Client: How does an antibody grip a surface where greasy strand residues lie among acidic side chains and small polar groups? My target is the phosphocarrier protein HPr from a Clostridia bacterium.

Target: MIIRQLKIVNEAGLHARPAAMFVNLASKFKSSILVEKGDDVYNAKSLISILSSKIVKGDIINLIIEGEDEELAEKALTSLIENML

Starting Fv: VH: QVQLVQSGGEVKKPGASVKVSCKASGYTFTKYSISWVRQAPGQGLEWMGWIQPLSGTTNYEQKFQGRVTMTTDTSTGTAYMELRSLTSDDTAVYYCARRGPKRLYDGPWRELIVWGQGTTVTVSS VL: DIQLTQSPDSLAVSLGERATINCKSSQSLLRSSDQKNVLAWYQQKPGQPPKLLIYWASNRASGVPDRFSGSGSGTDFTLTISSLQAEDVAVYYCQQLYSYPFTFGGGTKVDIK

This is the structural model for those sequences.
Amino acid sequence: MIIRQLKIVNEAGLHARPAAMFVNLASKFKSSILVEKGDDVYNAKSLISILSSKIVKGDIINLIIEGEDEELAEKALTSLIENML
Amino acid sequence: QVQLVQSGGEVKKPGASVKVSCKASGYTFTKYSISWVRQAPGQGLEWMGWIQPLSGTTNYEQKFQGRVTMTTDTSTGTAYMELRSLTSDDTAVYYCARRGPKRLYDGPWRELIVWGQGTTVTVSS
Amino acid sequence: DIQLTQSPDSLAVSLGERATINCKSSQSLLRSSDQKNVLAWYQQKPGQPPKLLIYWASNRASGVPDRFSGSGSGTDFTLTISSLQAEDVAVYYCQQLYSYPFTFGGGTKVDIK
């Protein structure tokens, strides 16, 4: 299990195309992948869940990743978020 | 206070199924996976797998793959473990447990710190 | 799968004396990223669920008495009870949390001599 704290730097946050990119990448991994914002948690593999989170630029989130491929998932998703657009 | 309260003991015949419940309280249920561990009489602990309540992701030990189904009801904060095609070798106490709250580099981490009281399942012909 | 072998299977120790329990792993449990040994120790008293005693081979969990200590690295690990008390009569299990599936040792029963 990995918990990785990230700051959202993308101007659009996690909505529209950035949300779709994030969900598509997360869905390639077998691990459970959650996005935590404050006390709330969202399923990283569900576009509806991610859109409902209303995550914007400047937000601090935690990725909670649990499964056999968790290290690969963490590296890929961290790279996407930190280098997103 | 964090608690896991399990359903009562059950007696089953070979070939039947059992579904054990685990009611969680005192924390955000969807944030933590629930693990299942069993213990046959006079034997050691055996890890069965876990379920993440929000994503529905499961990780089953290969021995139980195809016979076990783990589910949750997030509206009641309850985890379930169903074991099918029971044999006498499945006679055991079944525990649910929750991991520690800590990050990868802080502990307790994957370690199971909150345990249910156990549910005895007896399979006899 | 990582196999954990505990020794001895059972142990009888006089009150106030030292109890020593060993756990040997078929593979190294040393996580290279932070040099942590991903091994836990649990205590299980009759009729009770397991209780976490030690995490990462040597860290005592909250509320665990100082007489419990863990040591070792890589493949060889030890749980020590420095002065056995009556309430320490239990079965002790090691568990590796390094890789799936998260296997347990076979257990060591500790009794009073």

Consultant: It must cover the hydrophobic spots while accommodating their polar neighbours. All structures and binding effects here are computational predictions rather than laboratory measurements. HC and LC mark the antibody's heavy and light chains, each numbered sequentially; unprefixed residues are the target's.

Client: What does HC Arg110→Val do in CDR-H3?

Consultant: It is predicted to bind better and becomes the current lead. The arginine's salt bridge to Glu70 goes, and valine finds no steady partner. Nearby, HC Trp109 loses a hydrogen bond to the Met1 backbone but gains packing against Ile3, so the benefit may be indirect.

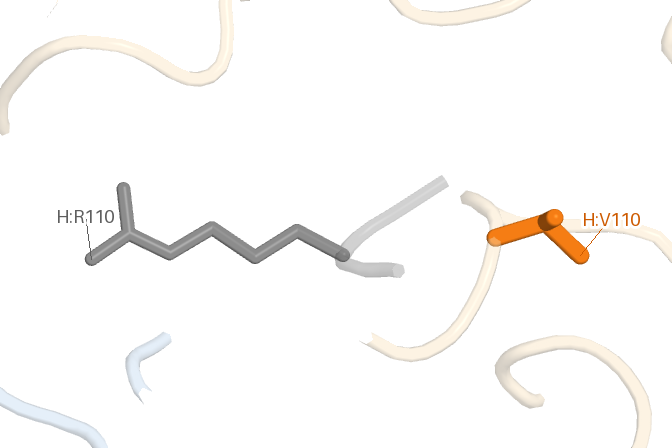
HC Arg110→Val, with the old binder overlaid on the new pose, old side chain gray and new orange; target residues, blue in close-ups, are too distant to appear. Dashes in these pictures mark polar contacts in a single prediction; the text counts only contacts that most of the models share.

Client: And HC Leu54→Ile with HC Thr57→Gln, in CDR-H2?

Consultant: That mutant ranks far lower. Leucine lies against Leu34, Val41, Tyr42 and Asn43, whereas isoleucine reaches only Leu34. Glutamine keeps threonine's contact with Ser32 and adds hydrogen bonds to the Lys30 and Ser32 backbone, but HC Ser55 loses its bond to Ser32. Poorer packing may contribute, though the substitutions cannot be separated.

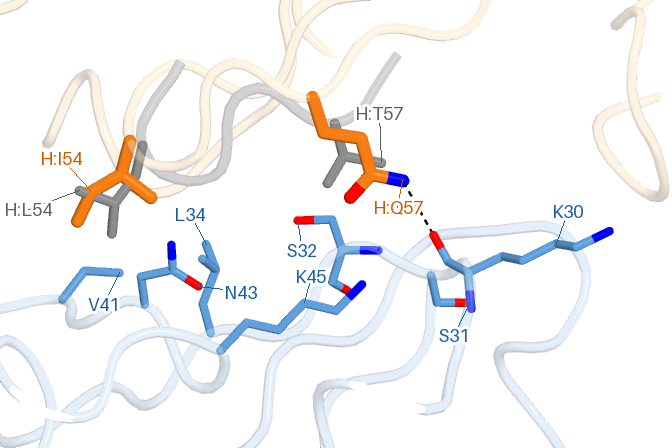
HC Leu54→Ile and HC Thr57→Gln near target Lys30, Ser32, Leu34 and Val41.

Client: What about HC Arg99→Tyr in CDR-H3?

Consultant: Predicted binding is essentially unchanged, so the lead stays. Arginine rests on Met1 and pairs with Glu66; tyrosine only grazes Met1. The pose shifts and HC Tyr32 meets Met1, perhaps compensating.

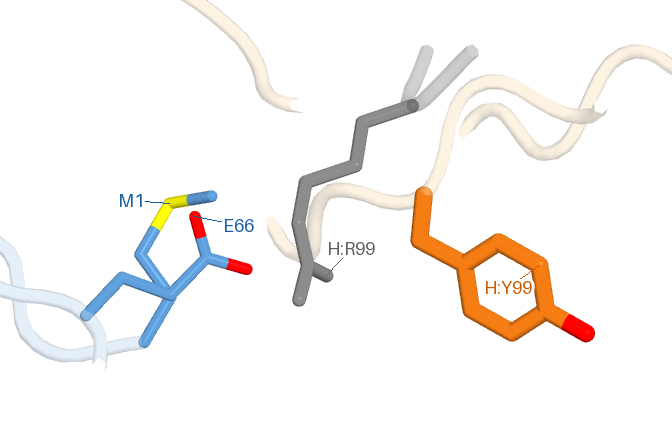
HC Arg99→Tyr beside target Met1 and Glu66.

Client: HC Leu54→Tyr together with HC Arg103→Asn?

Consultant: Computed binding goes down. Tyrosine covers the same patch as leucine, but asparagine in CDR-H3 gives up the arginine's salt bridge to Glu36 and gains nothing. Either the lost charge pair or the bulkier ring could be responsible.

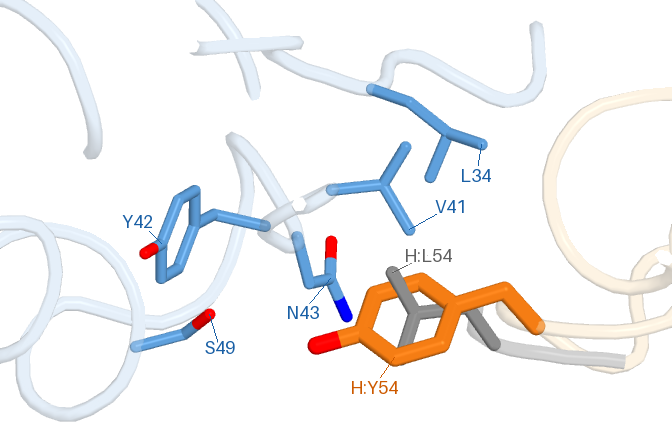
HC Leu54→Tyr against target Leu34, Val41, Tyr42 and Asn43.

Client: Suppose HC Leu54→Tyr comes with LC Ser33→Pro, in CDR-L1?

Consultant: That gives a large predicted loss. Tyrosine keeps the patch and adds a hydrogen bond to Ser49, while proline presses against Glu71, which serine only brushed. These contacts do not explain the drop.

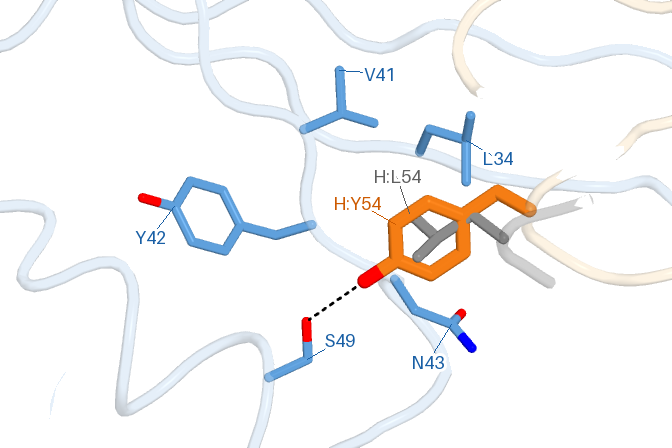
HC Leu54→Tyr with target Leu34, Val41 and Ser49.

Client: How does HC Ser33→Lys fare in CDR-H1?

Consultant: It is predicted to bind far worse. Serine hydrogen-bonds to Glu66, and with lysine the complex cannot be placed reliably. Although the charges are complementary, there may be room only for a short side chain.

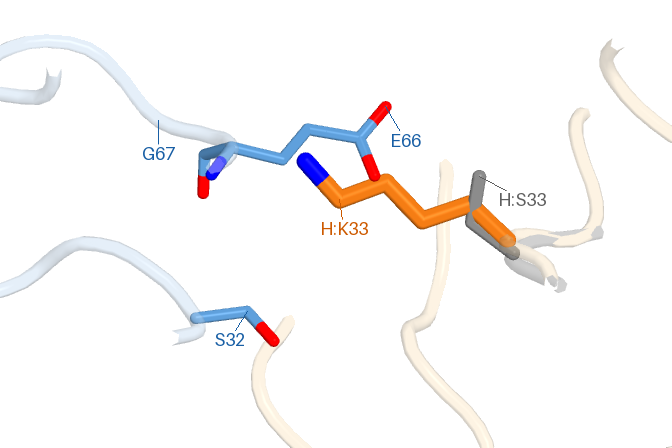
HC Ser33→Lys, overlaid on the earlier pose, near target Ser32, Glu66 and Gly67.

Client: And HC Ser55→Leu in CDR-H2?

Consultant: Predicted binding is sharply reduced. A hydrogen bond to Ser32 gives way to packing against Ser32, Leu34 and Asn43. The pose moves, and HC Gln52, HC Leu54 and HC Thr57 each lose a contact, suggesting that the greasy bulk displaces the loop.

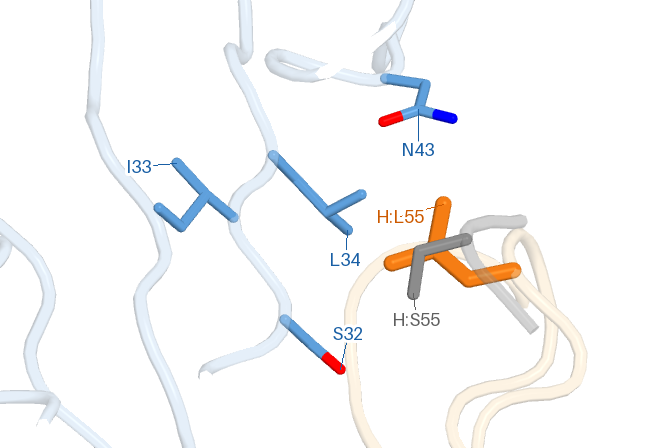
HC Ser55→Leu among target Ser32, Leu34 and Asn43.

Client: What of HC Ser55→Asp with HC Thr57→Asn?

Consultant: The pair ranks higher and joins HC Val110 in the current lead. Aspartate preserves the hydrogen bond to Ser32. Where threonine merely rested on Ser32, asparagine bonds to it and to the Lys30 backbone. Short polar groups seem to suit this edge, even though HC Arg99 loses its salt bridge to Glu66.

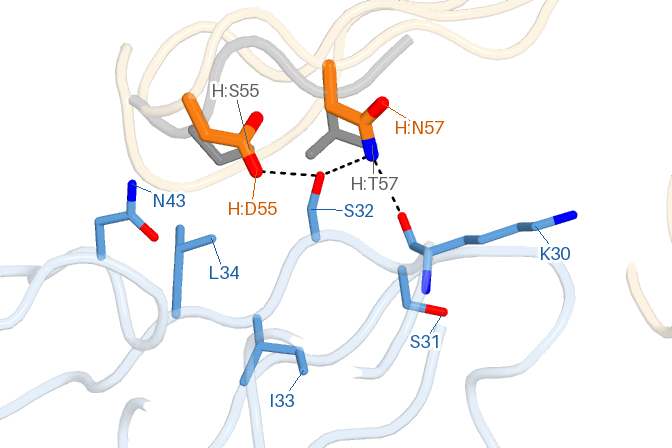
HC Ser55→Asp and HC Thr57→Asn beside target Lys30, Ser32 and Asn43.

Client: Then HC Asp55→Ala with HC Asn57→Lys?

Consultant: This mutant is predicted to bind worse. Both positions lose their hydrogen bonds: alanine only skims Asn43, and lysine skims Lys30 and Ser32. That fits the idea that the polar network matters.

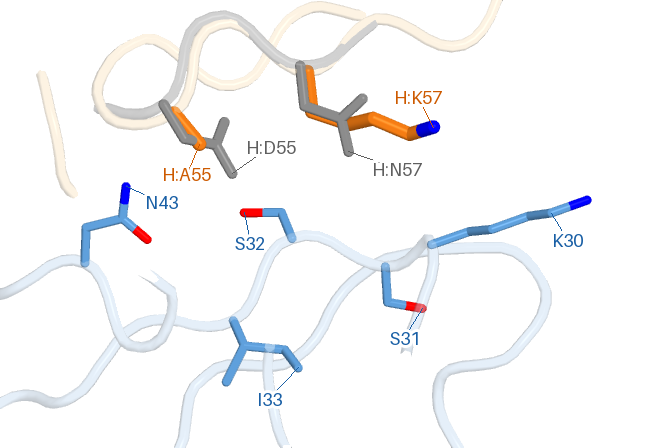
HC Asp55→Ala and HC Asn57→Lys near target Lys30, Ser32 and Asn43.

Client: What happens with HC Lys102→Pro and HC Glu111→Phe in CDR-H3?

Consultant: They bring a predicted gain, and both enter the current lead. Lysine had no stable partner, but proline nestles against Ile3 and Ile64. HC Leu104 now meets Ile3 and Gln5, and HC Arg99 regains Glu66, while HC Lys31 loses some packing. Neither residue at HC 111 holds a target contact. The pair may shape the loop to fit the hydrophobic strand surface, but neither substitution earns the credit alone.

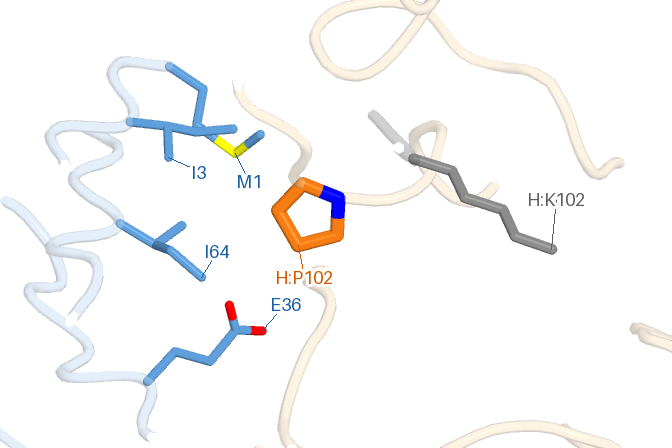
HC Lys102→Pro, with the old binder overlaid on the new pose, near target Ile3 and Ile64.

Client: HC Asn57→Ser with HC Leu104→Asp?

Consultant: Predicted binding is reduced. Serine drops asparagine's hydrogen bonds and hardly reaches Ser32. Aspartate abandons leucine's contacts with Ile3 and Gln5, and HC Pro102 slips off Ile64. Both the polar and the hydrophobic losses could contribute.

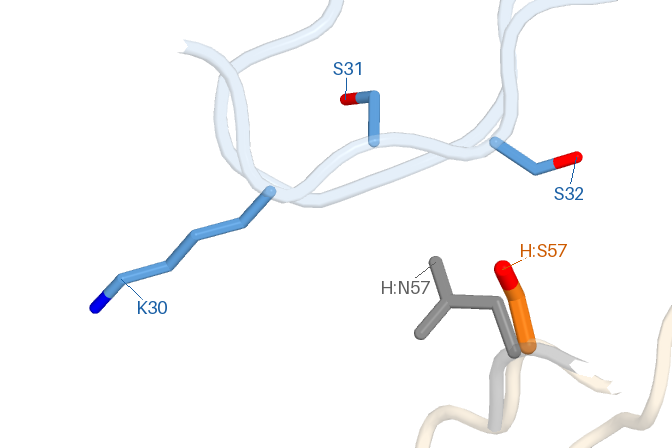
HC Asn57→Ser near target Lys30, Ser31 and Ser32.

Client: How about HC Gln52→Asp with HC Asp55→Glu, in CDR-H2?

Consultant: Computed binding falls steeply. In the lead, glutamine lies against Ser32 and Leu34, and aspartate bonds to Ser32; the mutant has no dependable pose. A new charge beside Leu34, or extra length at HC 55, might be the trouble.

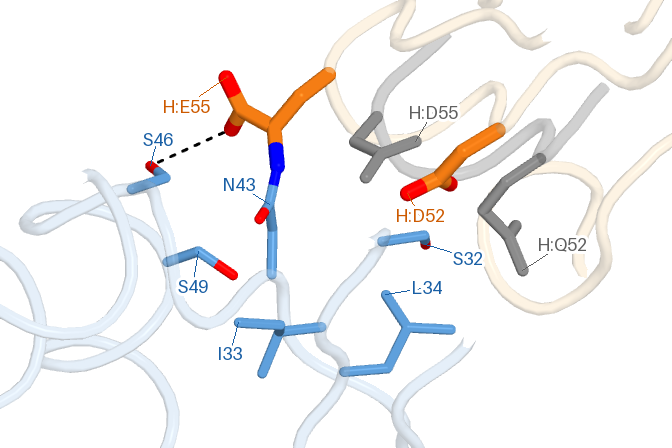
HC Gln52→Asp and HC Asp55→Glu near target Ser32, Leu34 and Asn43.

Client: And HC Thr30→Val in CDR-H1, with HC Arg103→Leu?

Consultant: The mutant ranks about level and is not kept. Before and after, HC 30 only brushes Leu34 and Val41, and HC 103 only brushes Ile3. Added hydrophobicity probably achieves little at such a distance.

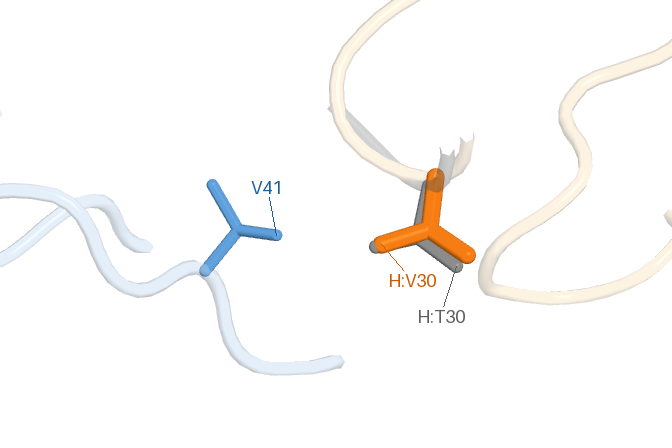
HC Thr30→Val beside target Val41.

Client: What does HC Leu54→Ala do?

Consultant: It ranks lower. Alanine retains Leu34 but cannot reach Val41, Tyr42 or Asn43. As a lone substitution, it suggests that leucine's coverage of this patch matters.

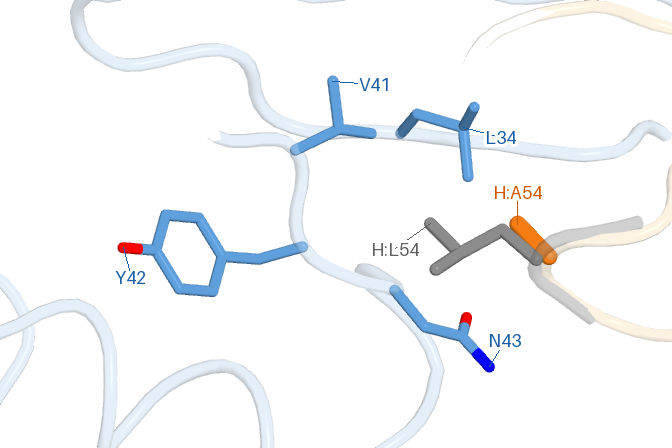
HC Leu54→Ala facing target Leu34, Val41, Tyr42 and Asn43.

Client: And HC Leu104→Ile?

Consultant: There is no appreciable predicted change, so leucine stays. Isoleucine keeps Gln5 but loses Ile3, while HC Asn59 gains a hydrogen bond to Glu68, possibly offsetting that.

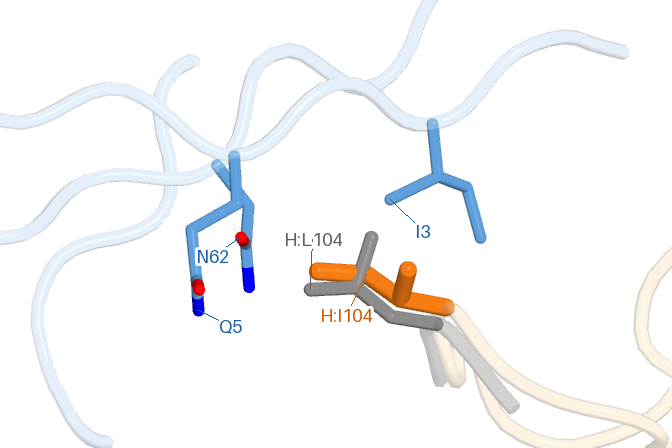
HC Leu104→Ile near target Ile3, Gln5 and Asn62.

Client: Which design comes out best overall?

Consultant: The one carrying HC Ser55→Asp, HC Thr57→Asn, HC Lys102→Pro, HC Arg110→Val and HC Glu111→Phe. It is predicted to bind far better than the start, with a confidently modelled interface.

Final Fv: VH: QVQLVQSGGEVKKPGASVKVSCKASGYTFTKYSISWVRQAPGQGLEWMGWIQPLDGNTNYEQKFQGRVTMTTDTSTGTAYMELRSLTSDDTAVYYCARRGPPRLYDGPWVFLIVWGQGTTVTVSS VL: DIQLTQSPDSLAVSLGERATINCKSSQSLLRSSDQKNVLAWYQQKPGQPPKLLIYWASNRASGVPDRFSGSGSGTDFTLTISSLQAEDVAVYYCQQLYSYPFTFGGGTKVDIK

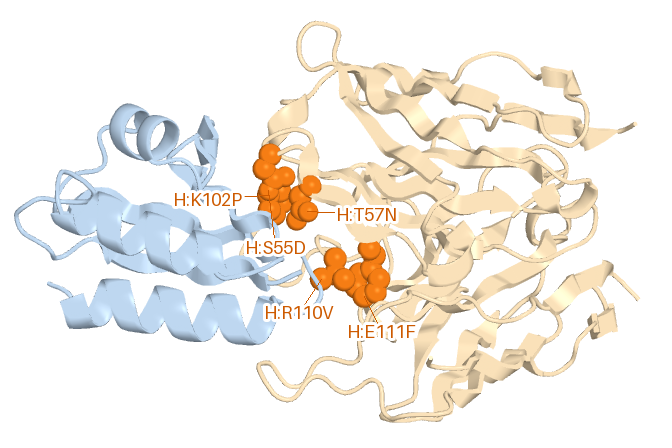
The final complex, target pale blue and binder pale orange, with side chains that differ from the start as orange spheres.

Client: So what does this target want from a binder?

Consultant: The predictions favor hydrophobic cover bordered by short hydrogen-bonding groups. HC Leu54 spans the patch around Leu34 and Val41, HC Pro102 and HC Trp109 cover Ile3 and its surroundings, and HC 104 takes leucine or isoleucine. HC Asp55 and HC Asn57 hold the edge at Ser32 and Lys30, with HC Gln52 alongside, while the small HC Ser33 bonds to Glu66. Salt bridges appear more negotiable: those from HC 99 and HC 110 can go without a predicted loss.

The predictions argue against lysine at HC 33, leucine at HC 55 and alanine at HC 54. On evidence from paired substitutions only, they also discourage isoleucine or tyrosine at HC 54, aspartate at HC 52 or HC 104, and giving up the hydrogen bonds from HC 55 and HC 57.